The target is a single-stranded DNA-binding protein from Bacteroidota, and the binder is a nanobody.

Target sequence: MKIAVEKGQDKAFLPDGRHTVTITHIDEGTSEYKGVPFFAARFENEDGFVNQRFYLSPGGMPIIIALCEAVGIEPKEGQDIDTKQLIGKEVSVEVGDYTYNNPEDGNERTLKQASNFESPVD

Starting nanobody: DVQLVESGGGLVQAGGSLRLSCAASGFTFKYAVLYWGRQAPGKGREWVSGIADIGGDTAYASSVKGRFTISRDNAKNTLYLQMNNLKPEDTALYYCARFEFRRSSGSFRNYWGQGTQVTVSS

Predicted complex (target, then binder):
Amino acid sequence: MKIAVEKGQDKAFLPDGRHTVTITHIDEGTSEYKGVPFFAARFENEDGFVNQRFYLSPGGMPIIIALCEAVGIEPKEGQDIDTKQLIGKEVSVEVGDYTYNNPEDGNERTLKQASNFESPVD
Amino acid sequence: DVQLVESGGGLVQAGGSLRLSCAASGFTFKYAVLYWGRQAPGKGREWVSGIADIGGDTAYASSVKGRFTISRDNAKNTLYLQMNNLKPEDTALYYCARFEFRRSSGSFRNYWGQGTQVTVSS
């Protein structure tokens, strides 16, 4: 029996709490208002996903460093760390809700955020 | 060559104050995002405070907020940390650091100085 899979459907958001995930995608950009550079990471496992932006700002830098250390990338003096090196890395993350109103339809939307990065517990 | 040289550390009694300085060279100081970190004996590195290149936005670790003040003097290429109401748990090697993001390659680098010792006695 063949089971049809509907195209375009993404995974569900991870439920709140601690998850072991893999970074599957990295995207890069700048904020439009202040031009603050960031990269965005997709964290996922078989249960779902969460996306998170990492801003290259005073408050964002400790979070980026914590992510690098949690995935086993040790920053060294003057050494480049390519954000694409994060793809494929496992990490333990805390997932929580971020809620907003979708301006297109007025419906409330909830996005999950990732924080408190740690080495995976295996 | 990027150089960051810290000074102003020393031995101080609890409740006292110190002002740390970081003399910088080898890069365009006014465009740099900078931070102070610290490392206590037998512990990992802890981010303390950061300051943006544009607008001078600042951020602080919760353990130092209200007691420490980060500032910069772009004319002197110098980063400062004013530390007030010092506690024994503030004892650490304090280092200044530069966080550089390179959009063309999607990579980042860290540079840090050798540090200046702060010892807070009870």

Numbering runs sequentially along each chain, without an antibody scheme. The site includes a largely nonpolar, mostly helical stretch from target Leu56 to Cys68, and a mostly loop segment from Lys76 to Thr83 bearing the acidic Glu77, Asp80 and Asp82. The nanobody's CDR1 and CDR2 sit over target Pro58 and Met61, while CDR3 runs along the loop. All structures and binding effects here are computed, and would need confirming by experiment.

## Round 1: four CDR3 positions

The nanobody's first mutations are Phe101 to Tyr, Arg103 to Pro, Ser105 to Thr and Ser107 to Thr. Phe101 rests against target Leu56 and Ser107 against Asp80; the other two only graze the surface.

Predicted affinity is essentially unchanged, so the starting sequence remains the working design. Tyr101 adds target Pro37 and Thr107 adds Ile81 and Asp82, without a net benefit.

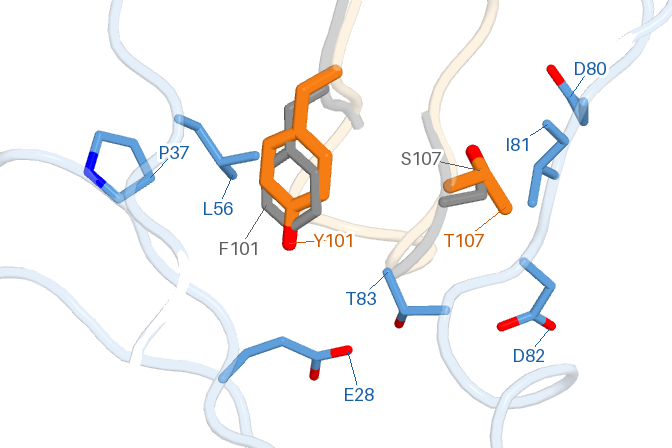
Ser107 to Thr and Phe101 to Tyr near target Asp80 and Leu56, with old side chains gray, new ones orange and target residues blue. In every panel, a dashed line is a polar contact in that particular model; only those that persist from model to model count as bonds in the text.

## Round 2: Ala52 and Arg103

Ala52 to Ser alters a CDR2 contact with target Pro58, and Arg103 to Pro replaces a residue skimming Thr30, Gly35 and Pro37.

Predicted binding is weaker, and the pair is dropped. The complex cannot be modelled reliably, so contacts offer no explanation. Pro103 appears in the neutral first round, which casts some suspicion on Ser52.

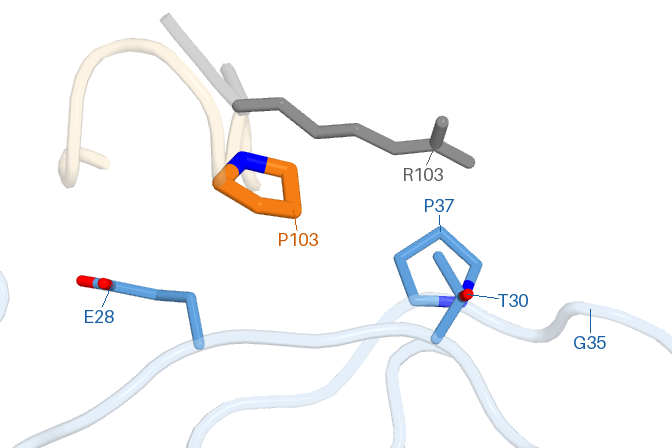
Arg103 to Pro beside target Thr30, Gly35 and Pro37.

## Round 3: CDR1 and CDR3

This round combines Val33 to Thr, Phe101 to Arg, Gly106 to Lys and Phe108 to Asn. Val33 brushes target Pro58 and Met61, Phe101 meets Leu56, and Gly106 hydrogen-bonds through its backbone to Thr83. Phe108 nestles among target Ile64, Cys68, Ile81 and Thr83.

Predicted affinity decreases sharply, and nothing is kept. No dependable binding geometry emerges. Exchanging two aromatic contacts for polar groups is plausibly costly, as is adding bulk at a closely held glycine.

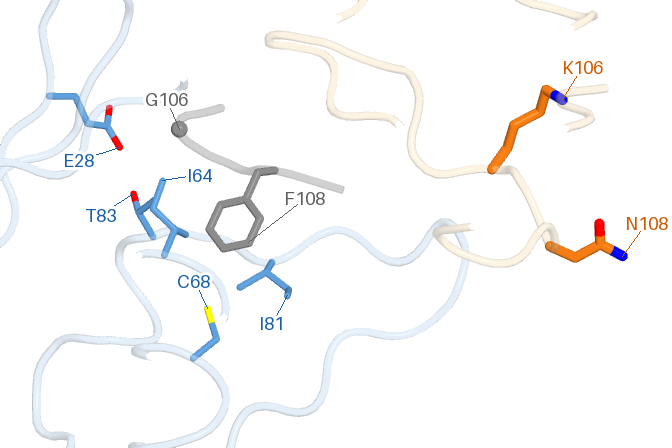
Phe108 to Asn and Gly106 to Lys, overlaid on the earlier design's pose, near target Ile64, Cys68, Ile81 and Thr83.

## Round 4: Leu34 and three CDR3 positions

Leu34 to Met joins Arg103 to Pro, Ser105 to Thr and Ser107 to Thr. Leu34 scarcely reaches target Met61, and of the four only Ser107 has a substantial contact, with Asp80.

The variant is predicted to bind about as tightly, and the working design stands. Pro103 settles against target Pro37, and Thr107 trades Asp80 for Ile81 and Asp82, apparently an even exchange overall.

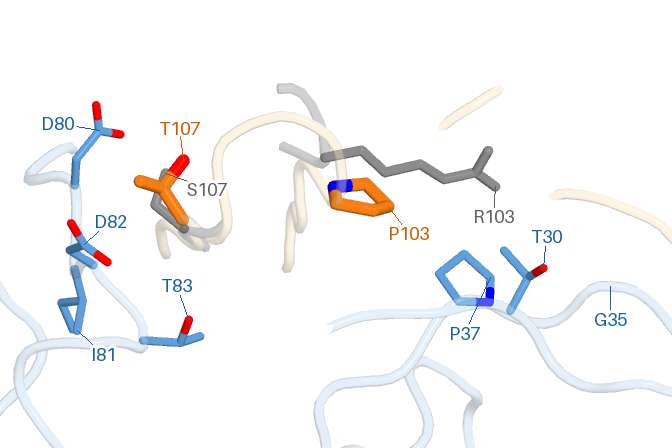
Ser107 to Thr and Arg103 to Pro with target Pro37, Asp80, Ile81 and Asp82.

## Round 5: Val33 and Phe101

Val33 to Leu lengthens a side chain just within reach of target Pro58 and Met61. Phe101 to Tyr adds a hydroxyl to the ring lying on Leu56.

Predicted affinity increases, and both mutations enter the working design. Leu33 now sits against target Ser57, Pro58 and Met61, while Tyr101 keeps Leu56. Fuller nonpolar packing by leucine is a likely reason, although tyrosine may contribute.

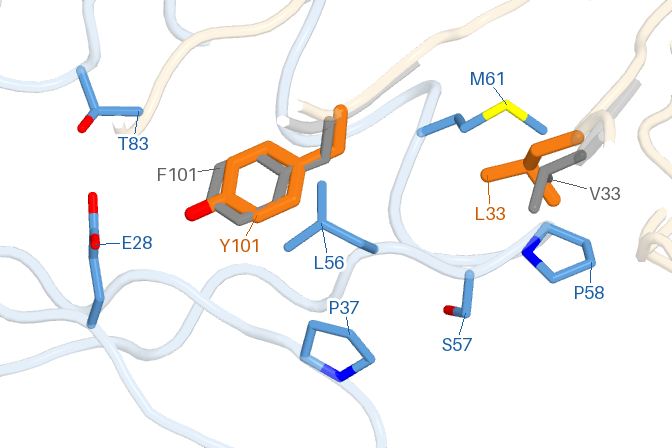
Val33 to Leu and Phe101 to Tyr with target Leu56, Ser57, Pro58 and Met61.

## Round 6: all three CDRs

Next come Tyr35 to Leu, Ile51 to Phe, Phe108 to Met and Asn110 to Thr. Tyr35 contacts target Met61, Ile51 grazes Pro58, Phe108 occupies the patch around Cys68, and Asn110 shares a backbone hydrogen bond with Gly78.

Predicted binding is much weaker, so the set is discarded. The backbone bonds survive, but Met108 loses target Cys68 while gaining Phe39. Nanobody Phe99 and Trp112 also lose target Ile64 and Lys76, respectively. A flexible methionine may seat CDR3 less well than a ring.

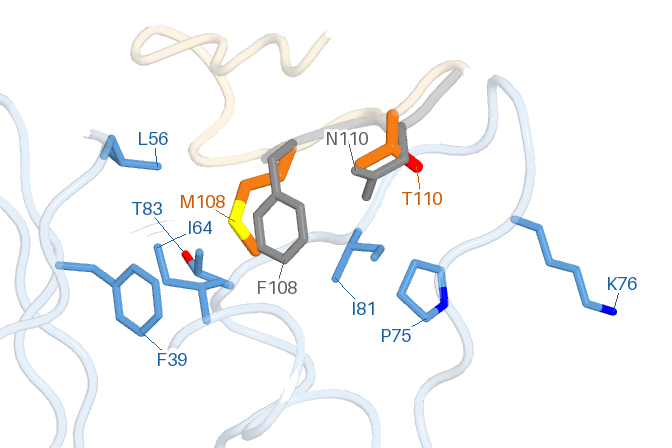
Phe108 to Met and Asn110 to Thr with target Phe39, Ile64, Lys76 and Ile81.

## Round 7: Phe99 and Ser107

Phe99 to Ser replaces a ring spanning target Leu56, Met61 and Ile64, and Ser107 to Lys changes a neighbour of Asp80.

This variant is predicted to bind more weakly and is set aside. Ser99 retains only target Met61, which nanobody Tyr35 no longer contacts. Lys107 reaches both Asp80 and Asp82, but any charge attraction seems too small to repay the lost hydrophobic packing.

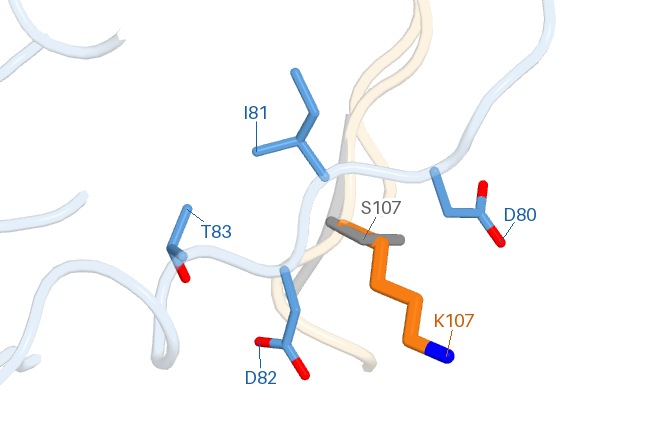
Ser107 to Lys beside target Asp80 and Asp82.

## Round 8: Ala32 and Ser107

Ala32 to Ser, at a position without a persistent target contact, accompanies Ser107 to Thr, next to target Asp80.

Predicted affinity holds level, and neither is adopted. Thr107 again adds target Ile81 and Asp82, suggesting that extra contact here is worth little.

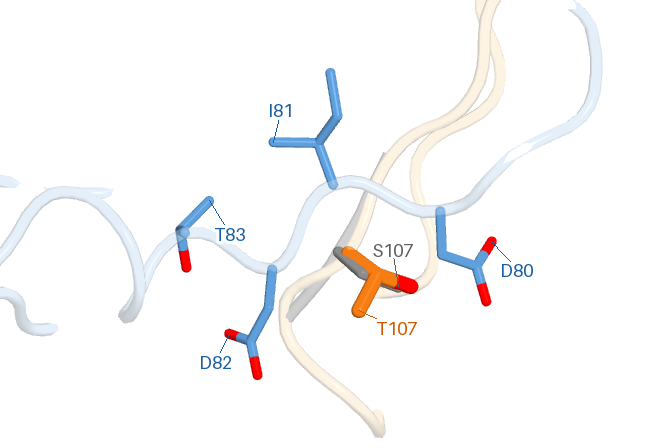
Ser107 to Thr with target Asp80, Ile81 and Asp82.

## Round 9: Tyr101 and Ser105

Tyr101 to Phe restores the original ring on target Leu56, while Ser105 to Asp changes a residue at the fringe of Asp82.

Predicted affinity is lower, so Tyr101 and Ser105 stay. Phe101 still meets target Leu56, and Asp105 only brushes Asp82 and Lys84. The missing hydroxyl or repulsion from Asp82 could be responsible; the contacts do not decide it.

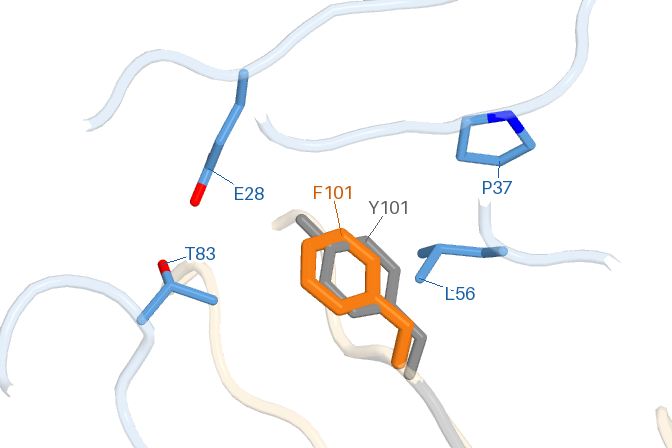
Tyr101 to Phe near target Glu28, Pro37 and Leu56.

## Round 10: Ser107 and Tyr111

Ser107 to Phe is paired with Tyr111 to Asp. The serine touches target Asp80, and the tyrosine lies across Glu77 and Gly78.

Predicted affinity decreases, leaving the working design as it is. Phe107 covers target Asp80 through Asp82, but Asp111 gives up the tyrosine's packing and brings negative charge close to Glu77, probably the more damaging change.

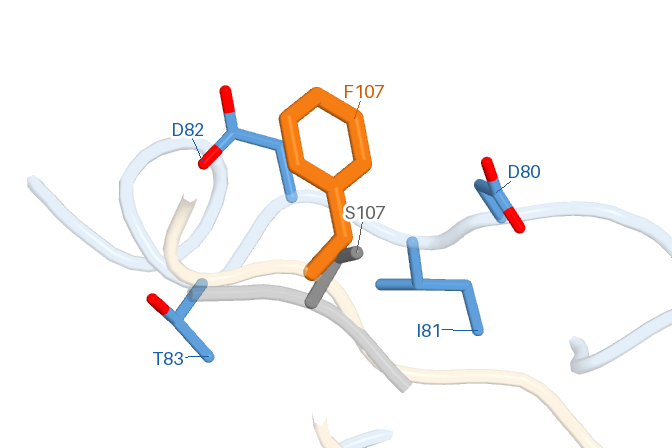
Ser107 to Phe alongside target Asp80 through Thr83.

## Round 11: positions 35, 50, 52 and 108

The mutations are Tyr35 to Phe, Gly50 to Ala, Ala52 to Gln and Phe108 to Leu. The first three sit at or near target Pro58 and Met61, and Phe108 lies among Ile64, Cys68, Ile81 and Thr83.

The result is predicted to bind far more weakly and is not retained. Without a trustworthy model the cause is uncertain, though this is the third large loss involving Phe108.

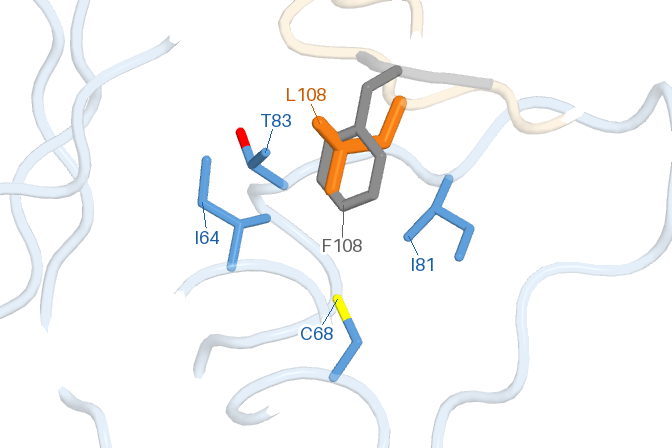
Phe108 to Leu among target Ile64, Cys68, Ile81 and Thr83.

## Round 12: Tyr101 and Arg103

Tyr101 to Arg and Arg103 to Tyr exchange two side chains. Tyr101 leans on target Leu56, while Arg103 skims Glu28, Thr30 and Pro37.

Predicted binding is weaker, and the swap is dropped. Both new residues contact target Pro37, and Arg101 keeps Leu56 and hydrogen-bonds to its backbone. However, nanobody Ser107 loses Asp80 and Trp112 loses its hydrogen bond to Glu77, so the local gain may come at the expense of fit elsewhere.

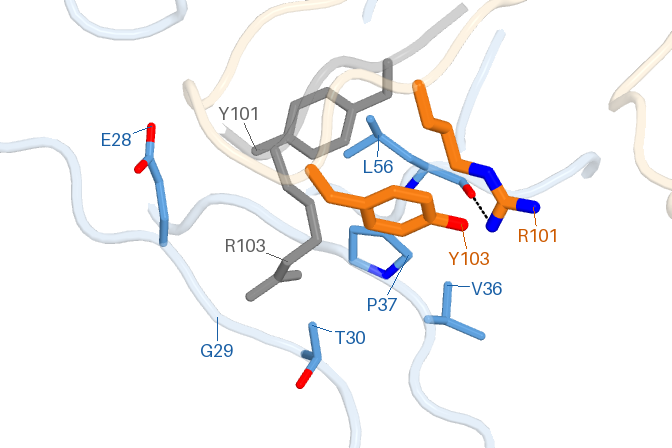
Tyr101 to Arg and Arg103 to Tyr near target Glu28, Pro37 and Leu56.

## Round 13: Leu34 and Ala52

Leu34 to Met comes with Ala52 to Asn. Leu34 has a marginal contact with target Met61, and Ala52 rests on Pro58.

The variant is predicted to bind more tightly and becomes the working design. Met34 and Asn52 keep the same partners, so the contacts leave the gain unexplained. Asparagine might fit Pro58 more closely, or methionine might adjust the packing beneath CDR1.

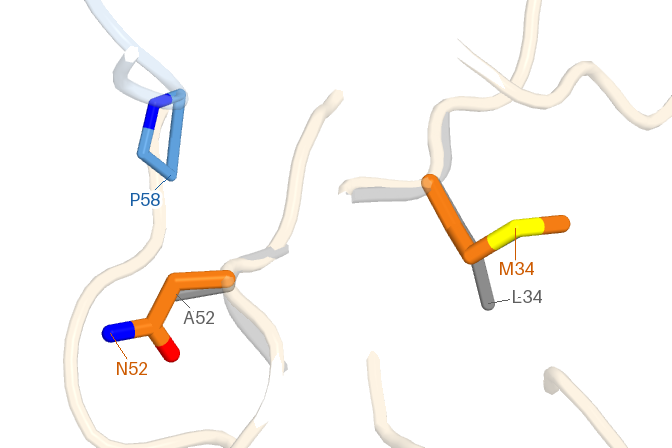
Ala52 to Asn and Leu34 to Met with target Pro58.

## Round 14: positions 31, 54, 103 and 110

Here the mutations are Tyr31 to Glu, Ile54 to Ala, Arg103 to Glu and Asn110 to Val. Tyr31 and Ile54 have no lasting target contact, Arg103 grazes target Glu28, Thr30 and Pro37, and Asn110 bonds to the Gly78 backbone.

Predicted affinity is higher, and all four are carried forward. Val110 preserves the backbone bond. Glu103 and Tyr101 now both press against target Pro37, although Tyr101 loses a hydrogen bond to Glu28. Closer packing around Pro37 may help, but no single mutation can be credited.

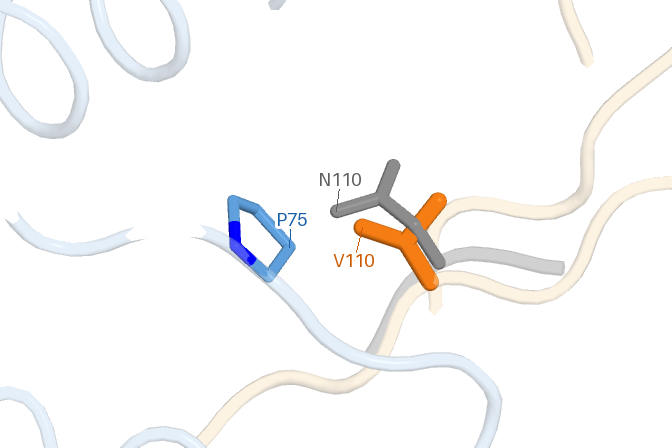
Asn110 to Val near target Pro75.

## Round 15: Ser107 and Arg109

Ser107 to Asp and Arg109 to Tyr both face the target loop. Ser107 now touches it only lightly, whereas Arg109 lies along Gly78, Gln79 and Asp80 and forms a salt bridge with Asp80.

Predicted affinity decreases steeply, and neither is kept. Tyr109 hydrogen-bonds to target Asp80 but cannot form the salt bridge, and Asp107 sits close to Asp80 and Asp82. Nanobody Glu103 also loses Pro37. Replacing attraction with repulsion is the likeliest explanation.

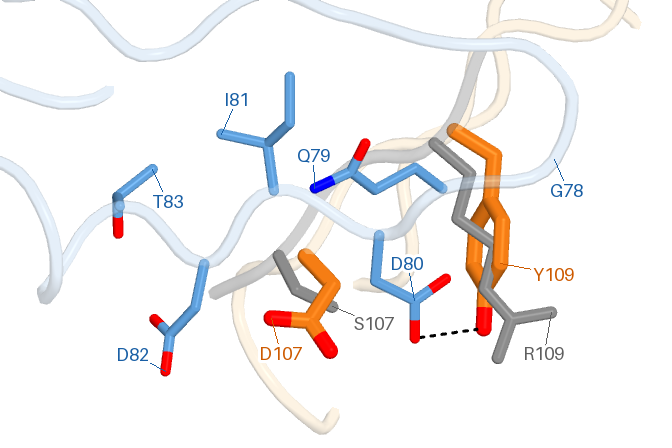
Arg109 to Tyr and Ser107 to Asp along target Gly78 through Thr83.

## Round 16: Asn52 and Tyr111

Asn52 to Gln lengthens the side chain on target Pro58, and Tyr111 to Leu replaces the ring over Glu77 and Gly78.

Predicted binding is weaker, so the working design is retained. Both residues keep their partners, while nanobody Glu103 loses target Pro37. Shape may matter here, with glutamine too long or leucine a poor substitute for a flat ring.

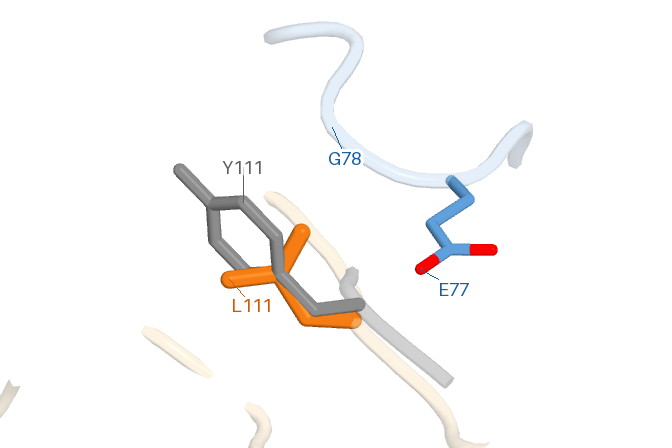
Tyr111 to Leu against target Glu77 and Gly78.

## What the predictions favor

The best design is the one from round 14, carrying Tyr31 to Glu, Val33 to Leu, Leu34 to Met, Ala52 to Asn, Ile54 to Ala, Phe101 to Tyr, Arg103 to Glu and Asn110 to Val. Its predicted binding is much stronger than that of the starting nanobody, with moderate confidence in the modelled interface.

Final nanobody: DVQLVESGGGLVQAGGSLRLSCAASGFTFKEALMYWGRQAPGKGREWVSGINDAGGDTAYASSVKGRFTISRDNAKNTLYLQMNNLKPEDTALYYCARFEYRESSGSFRVYWGQGTQVTVSS

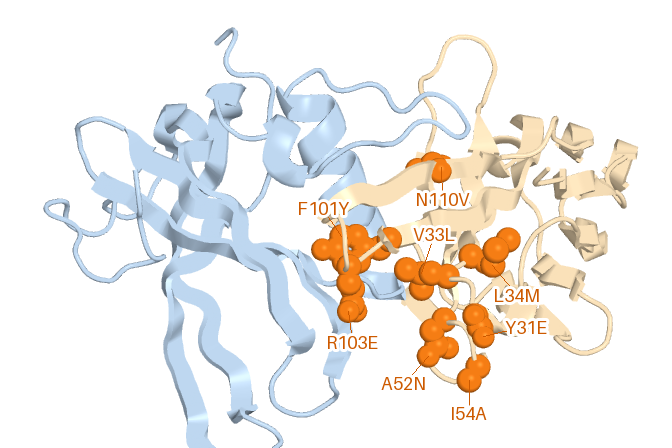
The final complex, with the target pale blue, the nanobody pale orange and side chains that differ from the start as orange spheres.

Over the target's nonpolar stretch, the predictions favor substantial hydrophobic side chains: binder Phe108 among Ile64, Cys68 and Ile81, Phe99 across Leu56, Met61 and Ile64, and Leu33 and Tyr35 on Met61. They also favor designs with Asn52 on target Pro58 and Tyr101 between Pro37 and Leu56.

Along the acidic loop, they favor backbone hydrogen bonds from binder positions 106, 108 and 110, a positive Arg109 against target Asp80, and an aromatic Tyr111 over Glu77 and Gly78. Binder positions 105 and 107 accept serine or threonine, and 103 is fairly permissive.

Because the mutations come in groups, these individual preferences are inferences. The predictions argue against removing the binder's rings at 99, 101, 108 or 111, giving up the Arg109 salt bridge, or placing acidic side chains at 107, 111 and perhaps 105, where they face the target's own negative charges.